# Interface edits in a minibinder against a bacterial Hsp90 activator homologue

A leucine on one of the target's helices is the landmark of this site, where side chains from the binder's first helix converge. The target is a bacterial Activator of Hsp90 ATPase homologue 1/2-like C-terminal domain-containing protein, and the starting design is a 66-residue minibinder. All structures and changes in binding described here are predicted, not measured.

Target sequence: MLTANSDNENTKFEIDWESHLIRLERGFDARPNQVFEAWTQPEHVARWWDPAGQTLAVCEIDLRPGGAFKFTPKGRSNMPFSGMYLEVAPPQRLTFEALGAIGRVFIDELEHGTRLLVEIQCRSTEHLEQFLLSGIDKGTSVTLDNLVHYMRIRSL

Starting design: DEEEFEEFLEEYEEAQRELMEMYYEALRRHGGDEDSEEAREIRQLMMMNEWLYDRRLREYREEQRQ

Modelled complex:
């Protein structure tokens, strides 16, 4: 019986209540530019973003500062996830705004792979509480698992 | 198992009640405007929570079939 590898079980989750910040950290065997492409190319994002593992019905990305994005789950056209990019610095950084929060993606090279750090910056304690009540920690952990799986299939 | 799922369901229901309360407070702050940014944000977060619940329910049902 194969054990779960540490990447699948090691999404590290931290809440900074003083700064209203959620941090998630995950390792990948893939190189930084491959991780960045998986986060920014519609054909990739469409495959891993949905926690249910389905391909998105709509995945639109205008990858530039001030550009919009829109991800629509299959069968839930009334639930698009949309926002705007603020910083695009391949392959190391992606910053965007959604749901009134700032998402920051940091992609760091390791000797054998990549470290991904995702920050969700809320505007207040109440806003952070709303995010945590929505299950964002569990949902993001699931989507990062999907991403790890997707990256492994593609590296075959 | 059934006990783990029941705990999950209770957590989900409490979270939705709390988000609904926050939603109505946001409406009050904005004169009842359901289309204010704050109101729309909270609705979307409630839908995300519901989505995760639906996924967990499907997993639970599949576990029961095995």
């Amino acid at each position: 019986m194969l054990t779960a590898n540490s990447d699948n079980e090691n999404t590290k989750f931290e809440i900074d209540w003083e700064s209203h910040l959620i941090r998630l950290e995950r390792g990948f065997d893939a190189r930084p530019n491959q991780v960045f492409e998986a986060w920014t190319q519609p054909e990739h994002v469409a495959r891993w973003w949905d926690p249910a593992g389905q391909t998105l019905a709509v995945c639109e990305i205008d990858l530039r500062p001030g550009g919009a994005f829109k991800f629509t789950p299959k069968g839930r056209s009334n639930m698009p996830f949309s926002g705007m990019y603020l910083e695009v610095a391949p392959p190391q950084r992606l910053t965007f705004e959604a749901l009134g929060a700032i998402g920051r993606v940091f992609i760091d090279e390791l000797e054998h792979g990549t470290r991904l750090l995702v920050e969700i910056q809320c505007r207040s304690t109440e806003h952070l509480e709303q995010f945590l009540l929505s299950g964002i920690d569990k949902g993001t952990s699931v989507t990062l698992d999907n991403l790890v799986h997707y990256m492994r299939i593609r590296s075959l | 198992d059934e006990e783990e799922f029941e705990e999950f369901l209770e957590e989900y229901e409490e979270a939705q009640r709390e988000l609904m309360e926050m939603y109505y407070e946001a409406l009050r702050r904005h004169g009842g405007d359901e289309d204010s940014e704050e109101a729309r944000e909270i609705r979307q977060l409630m839908m995300m929570n519901e989505w995760l619940y639906d996924r967990r329910l499907r997993e639970y049902r599949e576990e029961q079939r095995q």

Binder helix 1 lies against that leucine, L133, and the nearby target residues Q130 and E126. Helix 2 shares this target helix and also reaches the target loops around P51 and M79. Each mutant is compared with the parent sequence, meaning the best design at that point.

## 1. M48L

Scoring M48L suggests essentially unchanged binding to the target. In helix 2, methionine and leucine both rest against target I136, so either hydrophobic side chain appears adequate. Binder Q44 loses its hydrogen bond to the backbone of target P80, at no evident net cost. The parent sequence keeps M48.

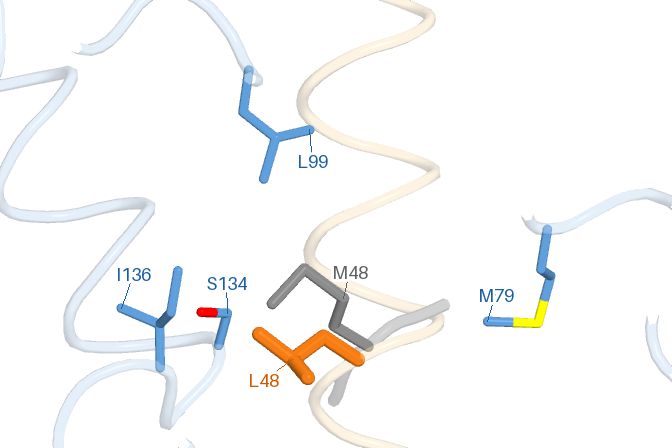
M48L is shown near target M79, L99, S134 and I136, with the old side chain in gray, the new one in orange and target residues in blue. In every panel, a dashed line is a polar contact in that particular model; the text follows the consensus of the predictions, so the two can differ.

## 2. D54V

As a result of D54V, predicted affinity toward the target falls. The helix 2 aspartate forms a salt bridge with target R76, whereas the uncharged valine finds no lasting partner. Binder E50 pairs with R76 instead, apparently without making up the loss, and binder W51 leaves target D50. The edit is dropped.

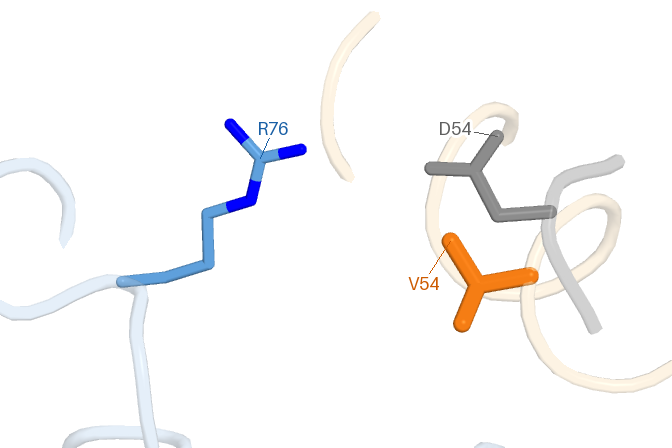
D54V is shown with target R76.

## 3. L45R

L45R is predicted to be strongly unfavorable for binding. The leucine sits midway along helix 2, against target Q130, F131 and S134. The mutant cannot be placed reliably on the target, so its contacts are unknown. A long, charged side chain probably fits poorly where leucine covers an aromatic residue. L45 stays.

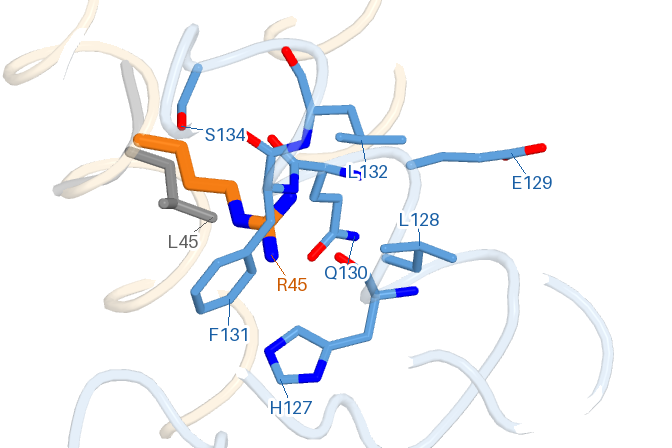
L45R is laid onto the parent sequence's pose, beside target residues including Q130, F131 and S134.

## 4. D54H

Modelling D54H suggests much poorer binding to the target. The edit removes the negative charge that pairs with target R76, and no dependable bound arrangement emerges. Together with D54V, this points to a preference for an acidic residue, although it does not explain why histidine fares worse than valine. D54 is retained.

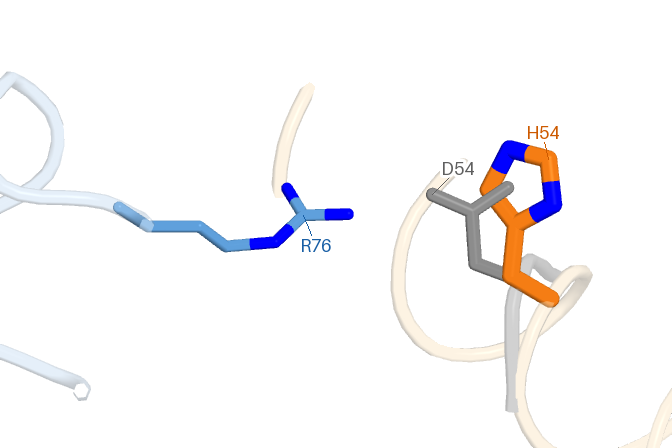
D54H is shown with target R76.

## 5. A15L

With A15L, a large loss of affinity is expected. Both side chains touch target L133 from helix 1, so the added bulk brings no new partner. Elsewhere, binder E11 gains a salt bridge with target K138, while binder W51 loses target D50. Leucine may shift how the binder sits, but these contacts do not account for so large a penalty. The edit is discarded.

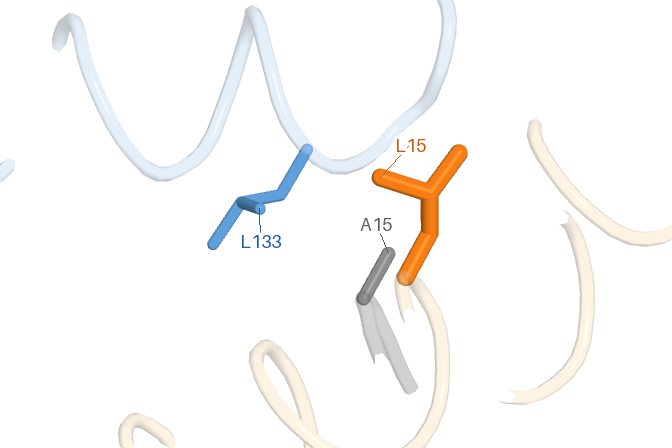
A15L is shown with target L133.

## 6. N49I

N49I is computed to be highly unfavorable. Isoleucine keeps the asparagine's contact with target S134, but farther along helix 2, W51 separates from target D50 and L52 from target G139. A branched, nonpolar side chain may sit badly against the small, polar serine and displace the next helical turn. The parent sequence keeps N49.

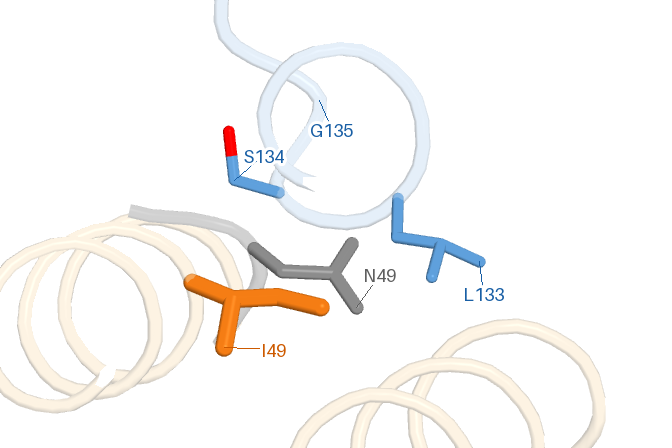
N49I is shown with target L133, S134 and G135.

## 7. L19I

Scoring L19I suggests far weaker binding. The helix 1 leucine lies against target Q130 and L133, whereas isoleucine meets L133 and S134. Binder R29 and E38 move away from target E126, breaking the R29 salt bridge, and binder I42 leaves target Q130.

At the other end of the interface, binder L52 gains target K138 and binder R58 hydrogen bonds to the backbone of target A52. Moving the side chain's branch closer to the backbone plausibly tilts the whole binder, despite the similar chemistry. L19 stays.

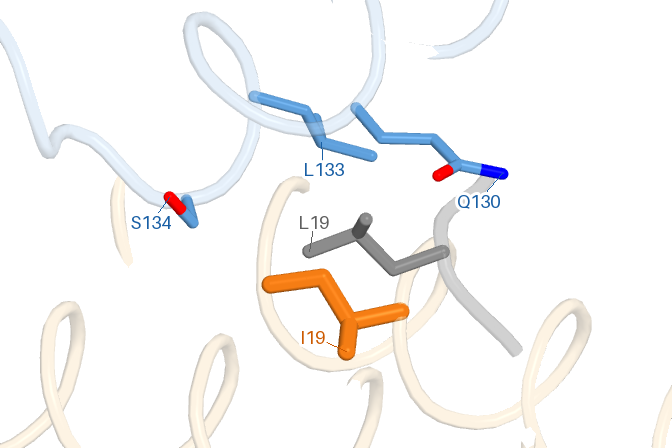
L19I is shown with target Q130, L133 and S134.

## 8. R29N

As a result of R29N, modelled affinity declines. Arginine reaches from helix 1 to form a salt bridge with target E126, while the shorter, neutral asparagine makes no stable contact. Loss of this charge pair is the likely cause, even though a bridge appears between binder E50 and target R76. The edit is not kept.

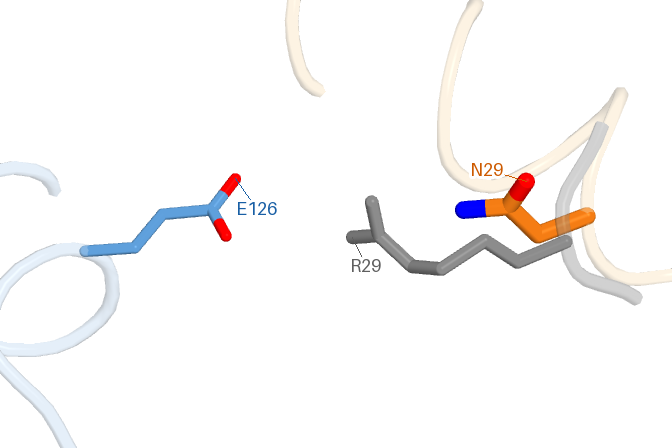
R29N is shown with target E126.

## 9. Q44Y

Q44Y is predicted to be favorable for binding. The helix 2 glutamine touches target L99 and hydrogen bonds to the backbone of target P80. Tyrosine gives up that bond but lies against target M79, F81 and L99, and binder L19 adds a contact with target S134. The aromatic ring probably covers this hydrophobic patch better than an amide can. Q44Y enters the parent sequence.

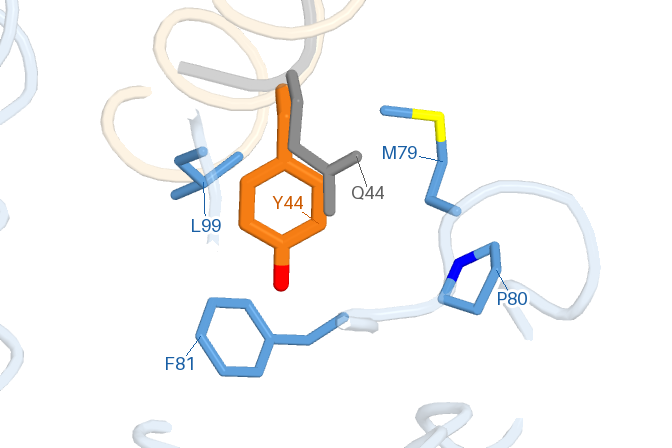
Q44Y is shown with target M79, P80, F81 and L99.

## 10. R55I

Modelling R55I suggests better binding to the target. In the parent sequence, this helix 2 arginine touches target V142. Isoleucine instead settles against target P51 and A52, a nonpolar stretch of loop that plausibly suits a compact hydrophobic side chain.

Neighboring adjustments may contribute. Binder Y44 gains contact with target P80 and a hydrogen bond to the backbone of target M79, and binder W51 also reaches M79, although binder L19 releases target S134. R55I is carried forward with Q44Y.

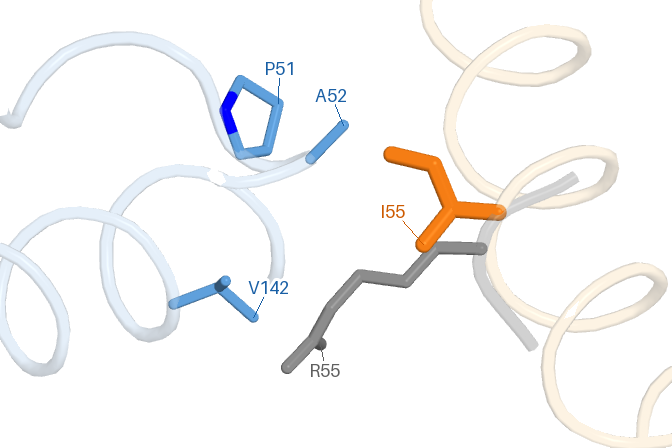
R55I is shown with target P51, A52 and V142.

## 11. E25I

With E25I, predicted affinity is neither clearly gained nor lost. The helix 1 glutamate lies near the like charge of target E126, and isoleucine removes that pairing without forming a contact of its own. Binder M22 loses target L133, and a backbone hydrogen bond between binder N49 and target S134 disappears. The repulsion may be weak, or these losses may offset its relief. E25 remains.

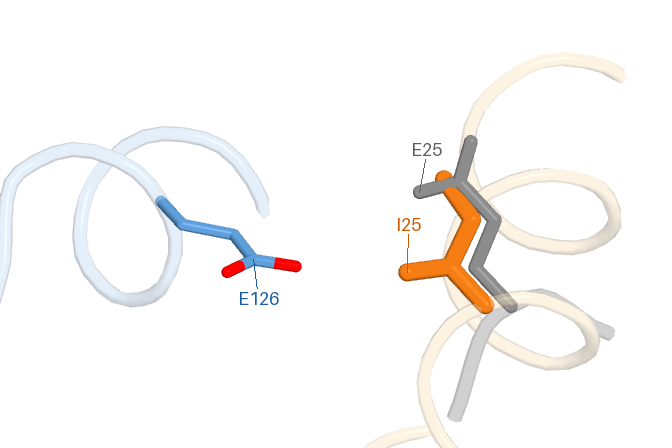
E25I is shown with target E126.

## 12. A15R

A15R has no appreciable effect on computed binding. Arginine keeps the contact with target L133 while approaching the like charge of target K138, and binder M22 loses L133. Size alone therefore seems not to explain A15L. A flexible arginine may bend away where leucine cannot, though the two mutants come from different parent sequences. Alanine is retained.

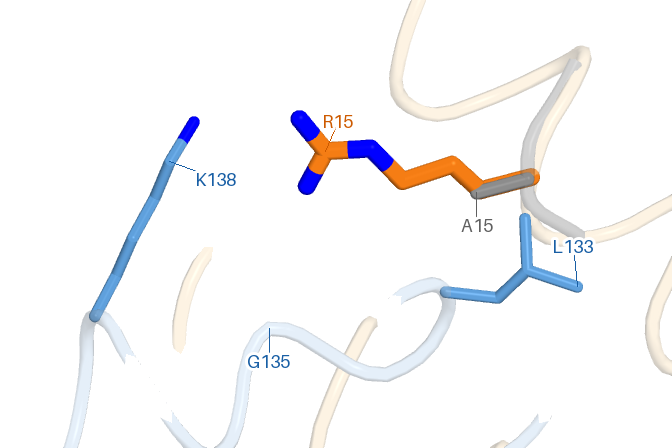
A15R is shown with target L133, G135 and K138.

## 13. I42P

Scoring I42P suggests much poorer binding. Isoleucine rests on target Q130, whereas proline makes no persistent contact. Proline lacks a backbone amide hydrogen and probably distorts helix 2.

The changes extend to helix 1, where L19, M22 and R29 lose target Q130, L133 and E126, respectively. New contacts from binder L19, R43 and L52 to target S134, M79 and K138, in that order, evidently do not compensate. The edit is dropped.

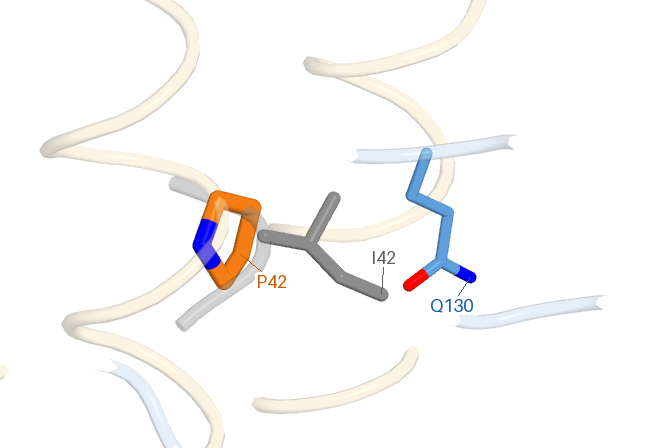
I42P is shown with target Q130.

## 14. L52M

After L52M, expected affinity stays about the same. The helix 2 leucine touches target P51, G135 and G139, and methionine keeps all but G139. This surface of proline and glycines appears to accept either nonpolar side chain. The parent sequence keeps L52.

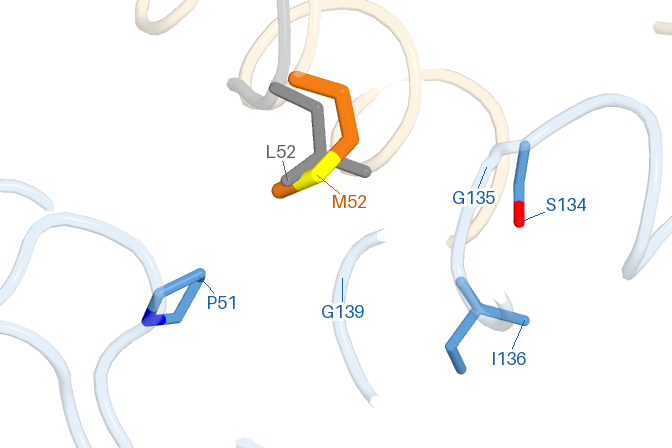
L52M is shown with target P51, S134, G135, I136 and G139.

## 15. E38K

E38K is unfavorable for predicted binding. The helix 2 glutamate sits near target E126, but lysine forms no salt bridge with that residue. It hydrogen bonds to target Q130 and approaches the positive target R123. Reversing the charge seems to exchange one repulsion for a costlier one, and E38 stays.

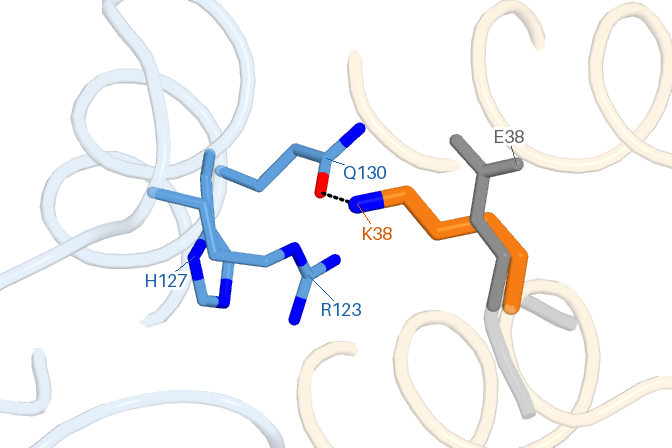
E38K is shown with target R123, H127 and Q130.

## 16. E34P

Modelling E34P suggests little change in binding. This position lies in the loop between the binder's helices, and neither residue holds a contact with the target. Proline is presumably tolerated because it interrupts neither a helix nor the interface. The edit is not carried forward.

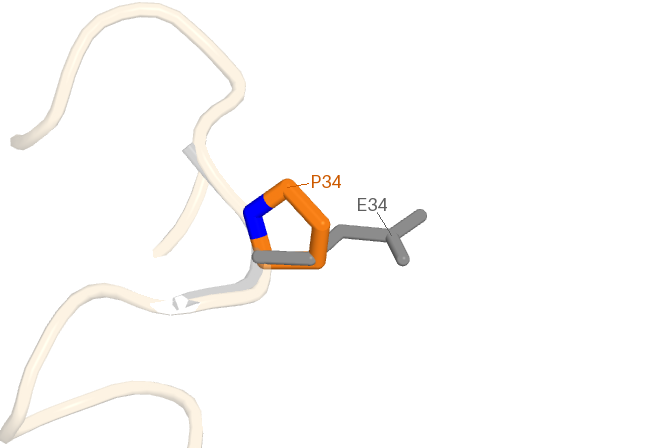
E34P is shown with no target residue close enough to draw.

## The resulting design

The best design overall combines Q44Y and R55I, and its predicted binding is far better than that of the starting design. Its interface is modelled with confidence.

Final design: DEEEFEEFLEEYEEAQRELMEMYYEALRRHGGDEDSEEAREIRYLMMMNEWLYDIRLREYREEQRQ

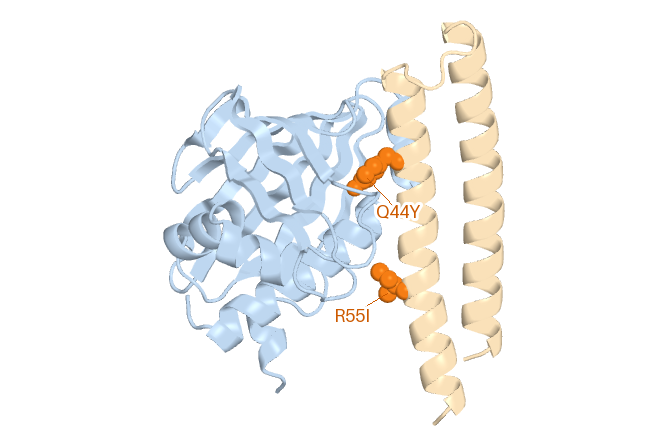
The final complex is shown with the target in pale blue, the binder in pale orange and the side chains changed by Q44Y and R55I as orange spheres.

## What the predictions favor

The predictions favor a largely hydrophobic face on binder helix 2. It has an aromatic residue at 44 against target M79, F81 and L99, leucine at 45 against target F131, and a compact nonpolar residue at 55 against target P51 and A52. Positions 48 and 52 accept leucine or methionine, while 49 prefers asparagine to isoleucine. Binder W51 contacts several target loops, though no mutant tests it directly. On helix 1, leucine at 19 and alanine or arginine at 15 suit the surface around target L133.

Charge pairs flank this core, with an acidic residue favored at binder 54 for target R76 and arginine at binder 29 for target E126. The predictions argue against removing either pair, and against arginine at 45, lysine at 38 or proline within the helix at 42. They also disfavor leucine at 15 and isoleucine at 19 or 49, where shape appears to matter more than hydrophobicity.